The target is 4a-hydroxytetrahydrobiopterin dehydratase from Dinophyceae.

Target sequence: MASSALRRLSGVEVSKAMGKLSPQWRLSSDSSECIHRTFQFRDFIGAFGFMSRVALVAEKADHHPNWSNVYSTVEVKLWTHDAGGLTDKDFSLASAMDKAAADTGLADGTS

Starting minibinder, 69 residues: SEEEKKKEDEAFRKFLEYFENAPREKLAEMFKYMPGLDAFNAKYSGKISYDDHLELARQMFRAIVKAAQ

The predicted pose of the binder on its target:
Amino acid sequence: MASSALRRLSGVEVSKAMGKLSPQWRLSSDSSECIHRTFQFRDFIGAFGFMSRVALVAEKADHHPNWSNVYSTVEVKLWTHDAGGLTDKDFSLASAMDKAAADTGLADGTS
Amino acid sequence: SEEEKKKEDEAFRKFLEYFENAPREKLAEMFKYMPGLDAFNAKYSGKISYDDHLELARQMFRAIVKAAQ
Repeated sequence: MASSALRRLSGVEVSKAMGKLSPQWRLSSDSSECIHRTFQFRDFIGAFGFMSRVALVAEKADHHPNWSNVYSTVEVKLWTHDAGGLTDKDFSLASAMDKAAADTGLADGTS
Repeated sequence: SEEEKKKEDEAFRKFLEYFENAPREKLAEMFKYMPGLDAFNAKYSGKISYDDHLELARQMFRAIVKAAQ
């Protein structure tokens, strides 16, 4: 089986991967190591379009975000449960989210 | 059947690809086909999870397909 997809990244690898993402992504280690970002859109239509674009990527990757949407706001947390931390799948999905937000016209004043 | 489910999943994936290129006006038009969206909006006070969103998108897709018949 493809166990490399579950490999937890080292701190150096995480720092390097974080540098390739939007600076609005933040690293947290409260319960398990994760990255998180809050996306703010102009309205629900924007948030819905963003979530739908990301869902396409997540289904293809078989790796799904933990998110919470209220109106025009989407709060996202990414980690790989089976790895107990961050893997390449998390950073691939985060990169796709940055792109999707840019494509849907992210509202000013993101978190 | 598995064949029918695979066909629907593939069609649903193509529907999701539409969001990659749809301008905002087109997205707004698609909300007209969300049965229960008005009721959902009236009751909406909680958070929509990833699974909740996927279900809403699939309901919209099914409504659009039905309206095209």

Every structure and change in binding described here is computed rather than measured.

## Mutant 1: Ala28

The first replacement is Ala28 to Tyr, in the binder's second helix. The starting design, our first incumbent, cannot be placed reliably on the target, so its contacts are unknown. Probably, the replacement leaves the binder holding the target less tightly. The mutant cannot be placed either, so no contact explains the loss.

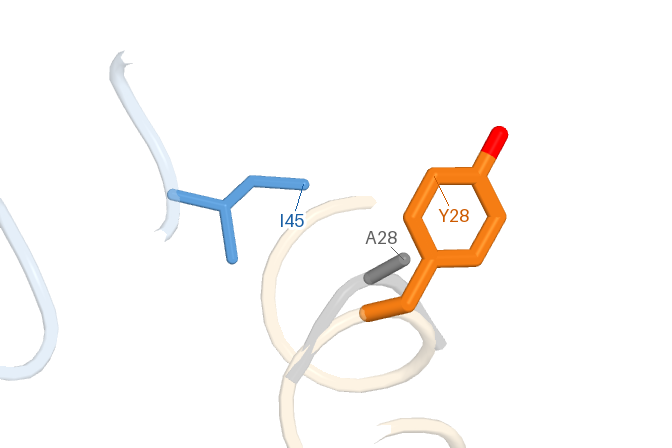
Binder Ala28 to Tyr beside target Ile45, with the old side chain gray, the new one orange and the target blue. Dashes in these pictures mark polar contacts in a single prediction; the description keeps to bonds found in a majority of the models.

## Mutant 2: Leu37

Leu37, a binder loop residue with no assignable partners, goes to Phe. The model says this leaves the interface about as strong as the incumbent's. Phe37 does settle against target Phe44 and Ile45, a sensible hydrophobic match, but that brings no clear gain and the starting design stays.

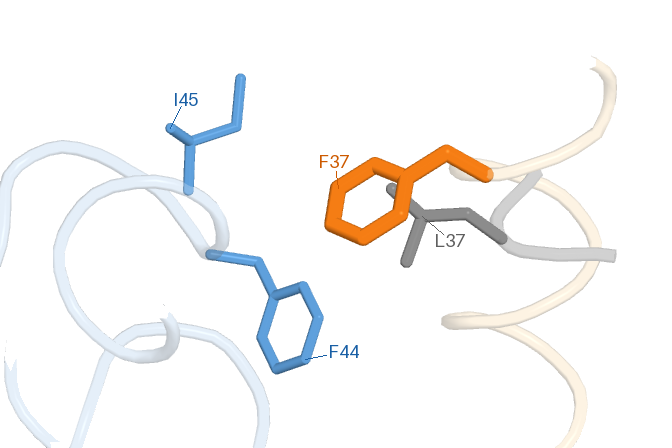
Binder Leu37 to Phe by target Phe44 and Ile45, with the old binder laid onto the new pose.

## Mutant 3: Tyr50 and Ala57

Tyr50 to Val and Ala57 to Val alter the binder's third helix, where the incumbent's contacts are undefined. In this mutant, predicted binding is weaker than in the incumbent. No dependable pose emerges. Valine's branched side chain suits helices poorly, which may contribute at either position.

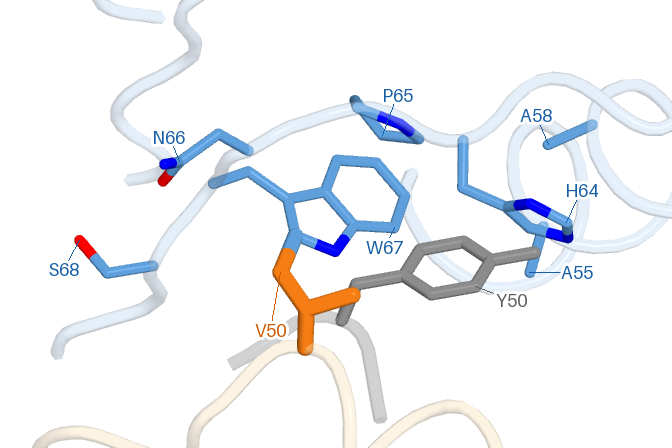
Binder Tyr50 to Val, with target Ala55, Ala58, His64, Pro65 and Trp67.

## Mutant 4: Arg24

Arg24 to Asn removes a positive charge, with no established partner, from the binder's second helix. The predicted affinity, set against the incumbent, comes out behind. The mutant's placement is uncertain, so a lost charge interaction is only a guess.

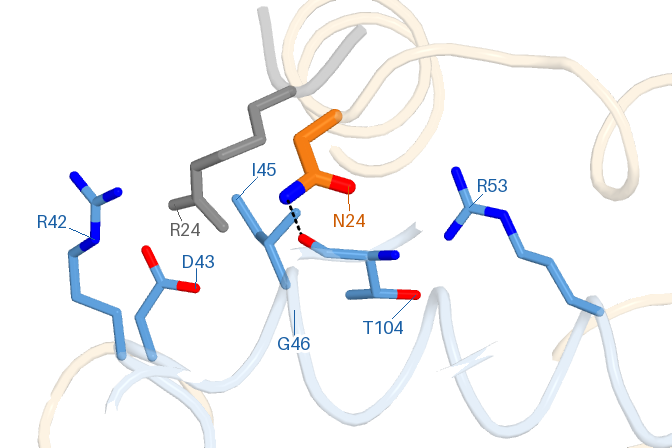
Binder Arg24 to Asn, with target residues including Arg42, Asp43 and Ile45.

## Mutant 5: Glu17

Glu17 to Val swaps an acid of unknown contacts for a small hydrophobic group in the binder's first helix. Probably, the binder holds the target about as tightly as before. Val17 rests on target Leu56, apparently too modest a contact to matter, and is not kept.

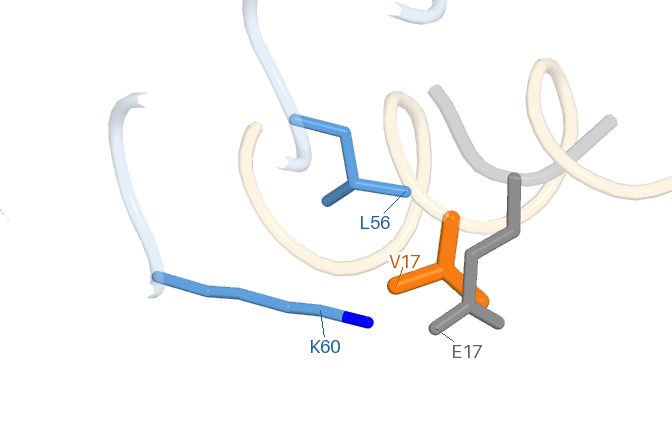
Binder Glu17 to Val, with target Leu56 and Lys60.

## Mutant 6: Phe19, Ala22 and Phe31

The binder takes Phe19 to Val in the first helix, Ala22 to Leu in the following loop and Phe31 to Asp in the second helix, all without defined contacts. The model says the trio weakens the interface. There is no trustworthy pose to inspect, though losing two aromatic rings could cost packing within the binder or against the target.

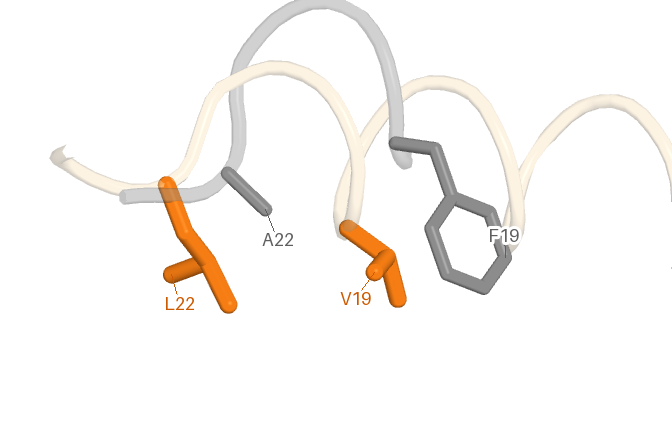
Binder Phe19 to Val and Ala22 to Leu, with the old binder laid onto the new pose and no target residue near enough to draw.

## Mutant 7: Leu27, Tyr50 and Leu54

Leu27 to Phe in the binder's second helix joins Tyr50 to Phe and Leu54 to Asn in the third, again with the old partners unknown. In this mutant, the modelled hold on the target is weaker than in the incumbent. The complex remains unresolved, and the loss cannot be assigned to any one replacement.

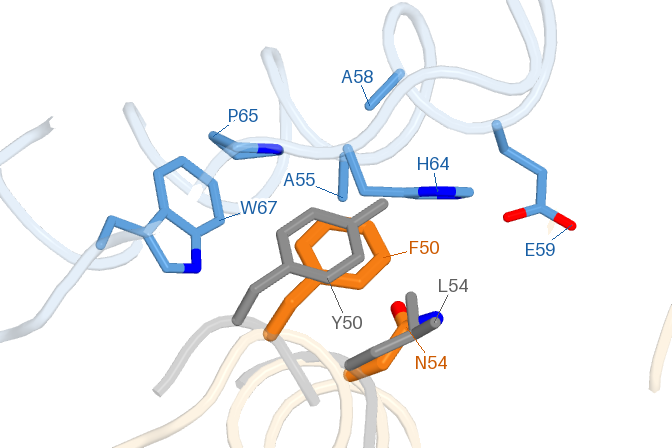
Binder Tyr50 to Phe and Leu54 to Asn, with target Ala55, Ala58, Glu59, His64, Pro65 and Trp67.

## Mutant 8: Arg13

Arg13 to Trp exchanges a flexible, charged side chain of unknown contacts for a broad aromatic ring in the binder's first helix. The predicted affinity comes out far ahead, and this mutant becomes the incumbent.

Trp13 lies against Ala55, Leu56 and Glu59 on a target helix, and the binder now has a defined pose. The indole probably covers this largely nonpolar patch better than arginine can, anchoring the first helix. As the only replacement, it earns the credit.

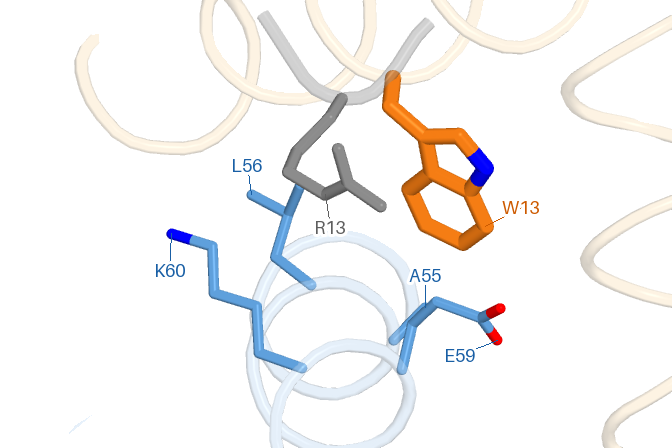
Binder Arg13 to Trp, with target Ala55, Leu56, Glu59 and Lys60.

## Mutant 9: Ile48 and Ser49

Ile48 to Asn and Ser49 to Leu change the loop before the binder's third helix. Ile48 touches target Phe44 and Asn69 and shares a backbone-to-backbone hydrogen bond with the latter, while the Ser49 backbone bonds to target Trp67. The pair is predicted to leave the binder holding on far less tightly. The defined pose disappears. Asparagine is a poor substitute for a hydrophobic contact, and either replacement might shift the backbone that meets the target's strand.

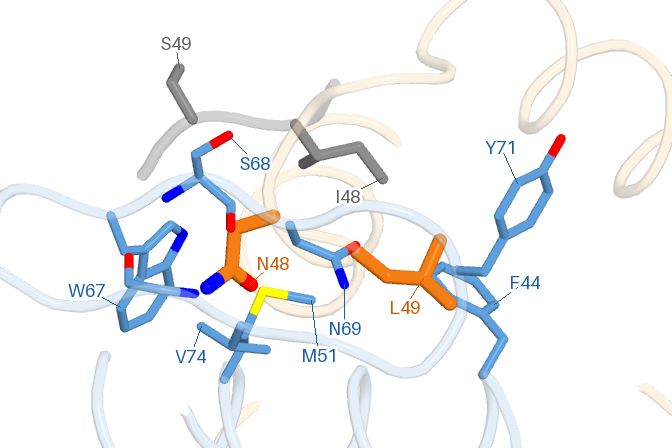
Binder Ile48 to Asn and Ser49 to Leu, laid onto the earlier pose by target Phe44, Met51, Trp67 and Asn69.

## Mutant 10: Met60

Met60 to Trp enlarges a residue in the binder's third helix that leans on target Phe48. The model says this weakens the interface. Trp60 still reaches Phe48, but binder Phe19, Arg24 and Leu27 lose their packing against target Phe48, Arg42 and Ile45, respectively. The larger ring seems to push other parts of the binder away.

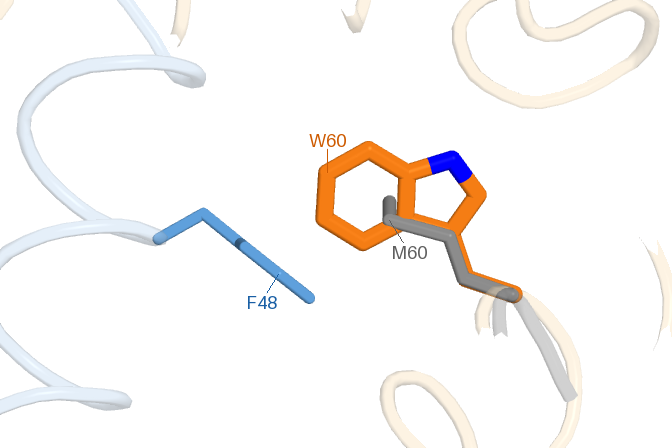
Binder Met60 to Trp, with target Phe48.

## Mutant 11: Arg24, Lys47 and His53

The binder replacements are Arg24 to Tyr, Lys47 to Asn and His53 to Met. Arg24 forms a salt bridge with target Asp43 while lying against the like-charged Arg42, and loop residue Lys47 touches target Val70. His53, in the third helix, nestles among target Phe48, Met51, Ser52 and Trp67, hydrogen bonding to the serine's side chain and backbone.

In this mutant, computed binding is far weaker than in the incumbent. No reliable pose survives. Removing both the salt bridge and the histidine's hydrogen bonds is a plausible cause, though the three effects cannot be separated.

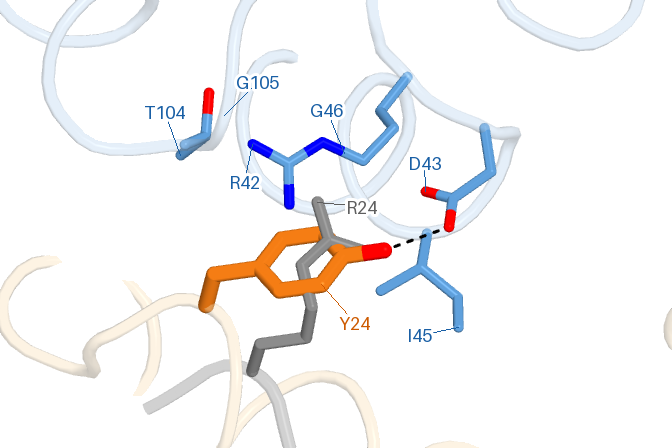
Binder Arg24 to Tyr, with target residues including Arg42, Asp43 and Ile45.

## Mutant 12: Glu20, Met34 and His53

This binder combines Glu20 to Ser, Met34 to Ile and His53 to Leu. Glu20, in the first helix, touches target Leu56 and bonds through its backbone to target Arg53. Loop residue Met34 meets target Phe48, and His53 holds target Ser52 and its neighbors. The predicted affinity falls behind the incumbent's.

Ser20 keeps the backbone bond and rests against Arg53, but Ile34 makes no lasting contact, and Leu53 retains only the hydrophobic partners. Binder Tyr50 gains a hydrogen bond to the backbone of target Ala55, while binder Trp13 and Arg24 lose some packing. The losses at binder positions 34 and 53 are the likeliest causes.

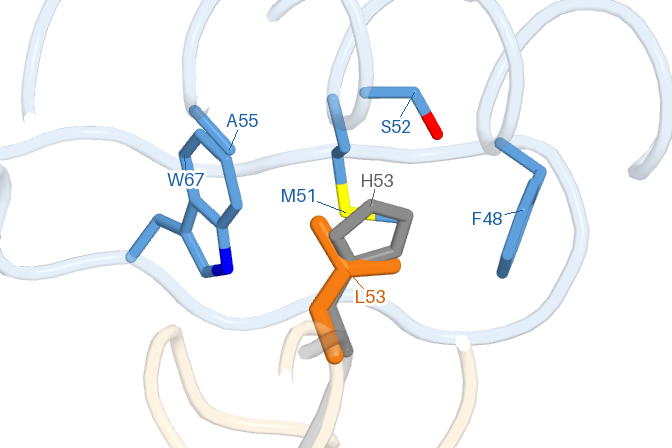
Binder His53 to Leu, with target Phe48, Met51, Ser52, Ala55 and Trp67.

## Mutant 13: Lys47 and Leu56

Next come Lys47 to Tyr and Leu56 to Tyr. Binder Lys47 rests on target Val70, and the binder's own Leu56, in the third helix, only grazes target Phe48. Probably, the two tyrosines leave the binder gripping far less tightly. The model can no longer place it with confidence. One or both rings may be too bulky, but no contacts confirm this.

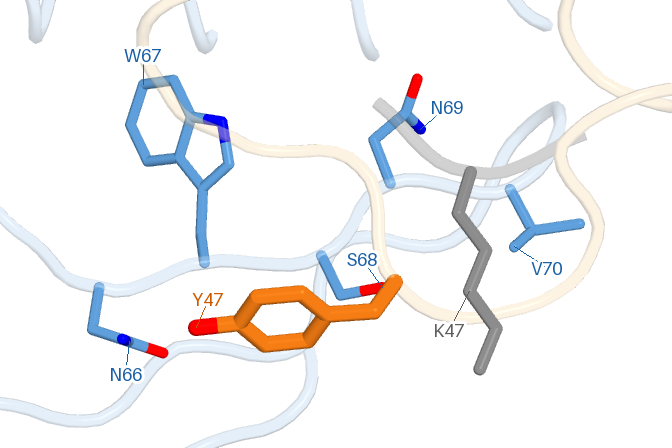
Binder Lys47 to Tyr, laid onto the earlier pose beside target Asn66 through Val70.

## Mutant 14: Glu20 and Leu27

Glu20 to Ala is paired with Leu27 to Gln. Binder Glu20 contacts target Leu56 and, through its backbone, Arg53, while binder Leu27 sits against target Ile45. The model says the pair greatly strengthens the interface, and both join Trp13 in the new incumbent.

Ala20 keeps the backbone bond and tucks against target Ser52 and Arg53, whereas Gln27 merely brushes target Ile45 and Gly49. Binder Leu16, Leu37 and Ala57 gain contacts with target Ser52, Phe44 and Phe48, respectively, as binder Trp13, Arg24 and Met60 shed some. A small, helix-friendly alanine may let the helices seat more closely, although Gln27 could share the credit.

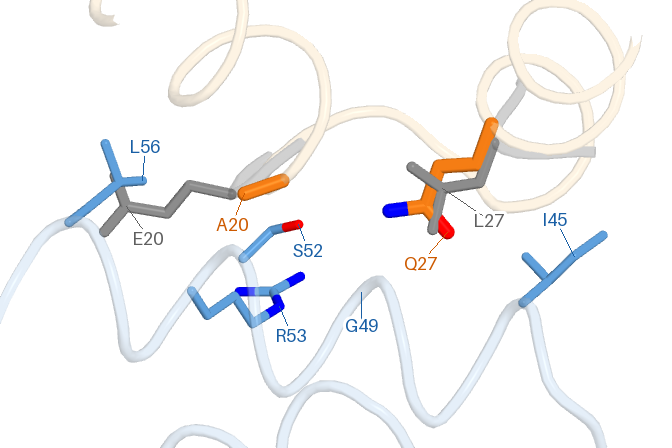
Binder Glu20 to Ala and Leu27 to Gln, with target Ile45, Gly49, Ser52, Arg53 and Leu56.

## Mutant 15: Trp13, Phe31 and Ala57

The binder takes Trp13 to Arg, Phe31 to Tyr and Ala57 to Leu. Trp13 covers target Leu56 and Glu59, Phe31 meets target Phe44, Ile45 and Phe48, and Ala57 also touches that Phe48. In this mutant, predicted binding is weaker than in the incumbent.

Arg13 finds no steady partner. Tyr31 leaves Phe44 but hydrogen bonds to the Ile45 backbone, and Leu57 stays on Phe48. Given mutant 8, losing the tryptophan is the leading suspect.

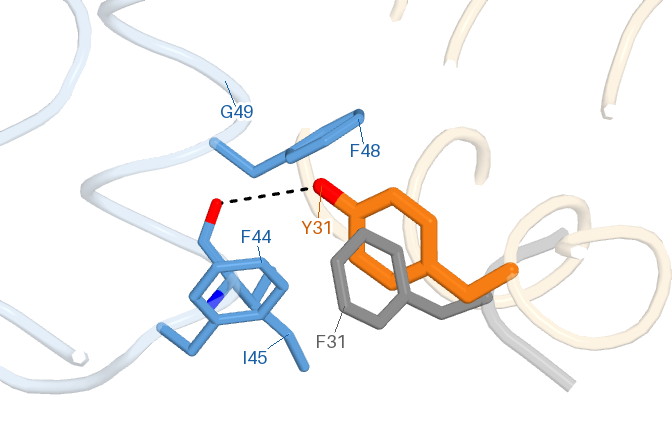
Binder Phe31 to Tyr, with target Phe44, Ile45, Phe48 and Gly49.

## Mutant 16: Trp13, Leu16 and His53

Here the binder carries Trp13 to Ile, Leu16 to Tyr and His53 to Met. In the first helix, Trp13 lies on target Leu56 and Glu59, and Leu16 on target Ser52 and Leu56. His53 hydrogen bonds to that same serine. The computed affinity comes out far behind the incumbent's.

Tyr16 keeps leucine's partners, but Ile13 loses steady contact and Met53 retains only target Phe48 and Met51. Binder Glu17 and Met34 lose packing, and binder Ser49 loses its bond to target Trp67. Two anchors have probably been weakened at once.

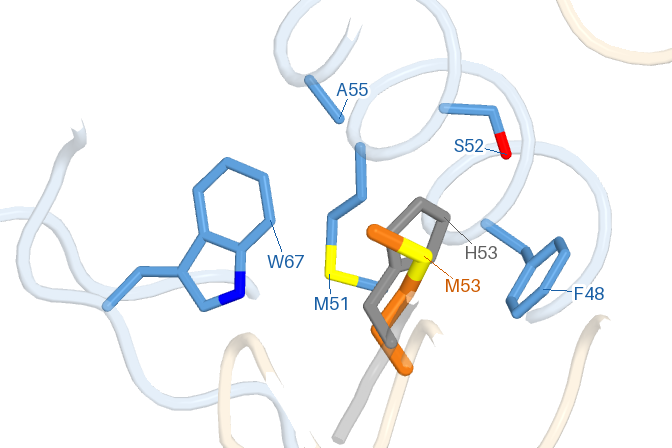
Binder His53 to Met, with target Phe48, Met51, Ser52, Ala55 and Trp67.

## Mutant 17: Asn21, Leu37 and Ile48

The binder replacements are Asn21 to Asp, Leu37 to Val and Ile48 to Leu. Asn21, ending the first helix, hardly reaches target Arg53. Both loop residues touch target Phe44, and Ile48 also engages target Asn69. Probably, the set leaves binding about as tight as before, and the incumbent stays.

Asp21 forms a salt bridge with Arg53, and both loop positions still reach Phe44. Leu48 keeps the backbone bond to Asn69 but not the packing there. The effects may be small, or may cancel.

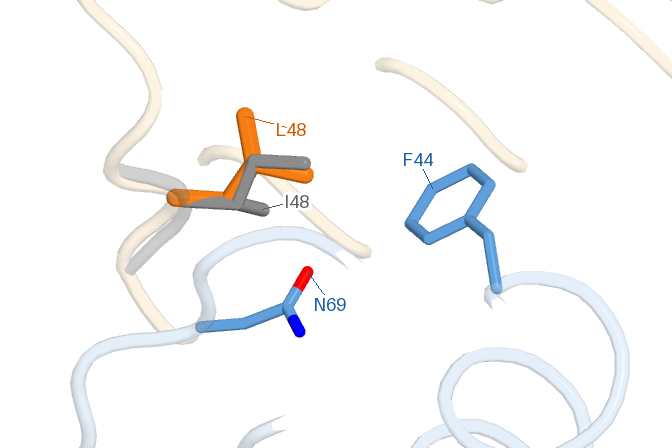
Binder Ile48 to Leu, with target Phe44 and Asn69.

## Mutant 18: Phe31, Leu37 and Phe40

Phe31 to Leu comes with Leu37 to Phe and Phe40 to Lys. Binder Phe31 spans target Phe44, Ile45 and Phe48. In the binder's loop, Leu37 touches only Phe44, and Phe40 has no consistent target contact. The model says the trio strengthens the interface, and all three pass into the new incumbent.

Leu31 keeps Ile45 and Phe48, Phe37 covers Phe44 and Ile45, and Lys40 still lacks a steady partner. Binder Met34 and Tyr44 now reach target Phe44, and binder Ala42 reaches Ile45, though binder Ala57 leaves Phe48. The loop seems to fit this hydrophobic patch better. Phe37 alone made little difference in mutant 2, so any benefit from it probably depends on its surroundings.

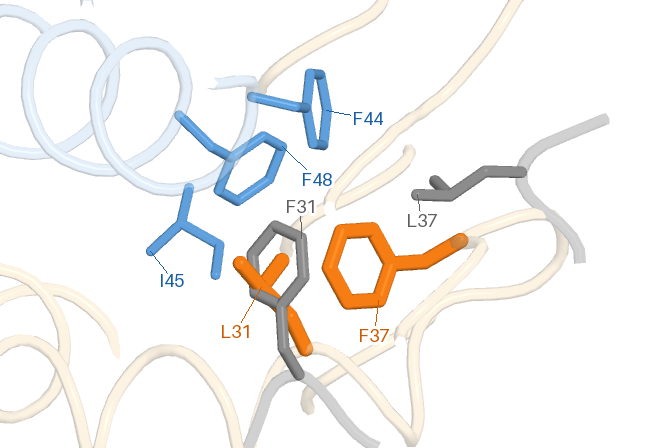
Binder Phe31 to Leu and Leu37 to Phe, with target Phe44, Ile45 and Phe48.

## Mutant 19: Leu16, Phe19 and His53

Leu16 to Tyr, Phe19 to Val and His53 to Gln change binder residues that all touch target Ser52. Leu16 also meets target Leu56, and the other two meet target Phe48. In this mutant, the modelled attachment is weaker than in the incumbent.

Tyr16 adds target Ala55, but Val19 loses Ser52. Gln53 keeps target Met51, Trp67 and a bond to the Ser52 side chain, yet gives up Phe48 and the bond to the serine's backbone. Binder Ala20 also loses its bond to target Arg53. A looser fit around Ser52 probably outweighs some new packing elsewhere.

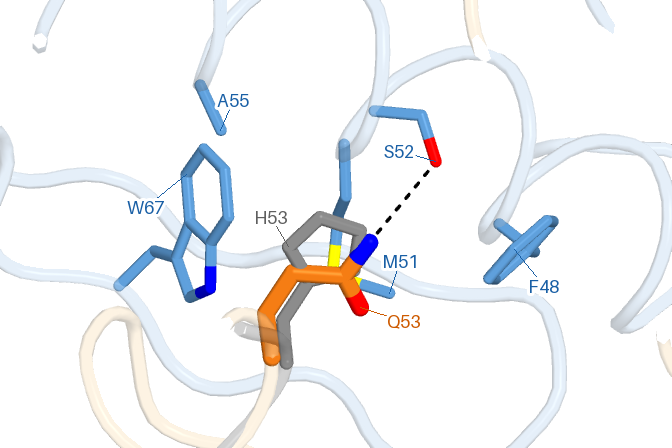
Binder His53 to Gln, with target Phe48, Met51, Ser52, Ala55 and Trp67.

## What this target wants

The best design is mutant 18, which has a confidently modelled interface and is predicted to bind far better than the start. It carries Arg13 to Trp, Glu20 to Ala, Leu27 to Gln, Phe31 to Leu, Leu37 to Phe and Phe40 to Lys.

Final sequence: SEEEKKKEDEAFWKFLEYFANAPREKQAEMLKYMPGFDAKNAKYSGKISYDDHLELARQMFRAIVKAAQ

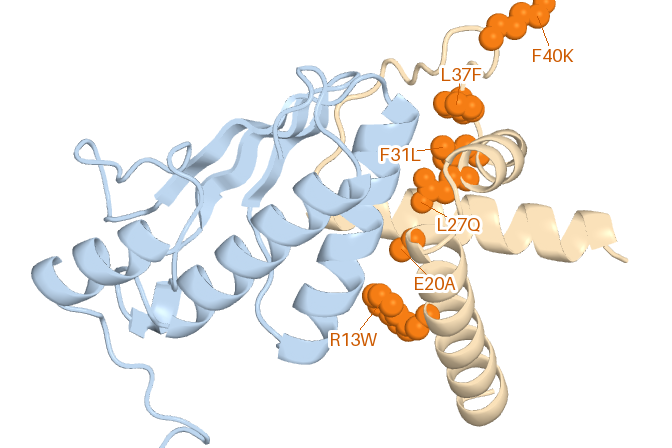
The final complex, with the target pale blue, the binder pale orange and side chains that differ from the start as orange spheres.

The predictions favor hydrophobic coverage along the target helix from Phe44 to Glu59. The clearest preference is for tryptophan at binder position 13, over target Leu56 and Glu59. Combined replacements support a small residue at binder position 20, against target Ser52 and Arg53, and nonpolar side chains at binder positions 31, 34 and 37, around target Phe44, Ile45 and Phe48. Binder Leu16 and Phe19 fill in around target Ser52, and binder Tyr50 lies among target Ala55, Ala58, His64, Pro65 and Trp67.

The predictions also favor keeping the polar contacts: binder Arg24 with target Asp43, the backbone of binder Ile48 and Ser49 with the target strand at Asn69 and Trp67, and binder His53 with target Ser52. Histidine offers both ring packing and hydrogen bonds, and every mutant lacking it fares worse, though each carries other replacements too.

They argue against tryptophan at binder position 60 and, less certainly, against adding bulky rings at 47 and 56 or disturbing the loop at 48 and 49. A new contact does not by itself ensure better predicted binding, so a side chain is best chosen to cover the target while leaving the existing anchors seated.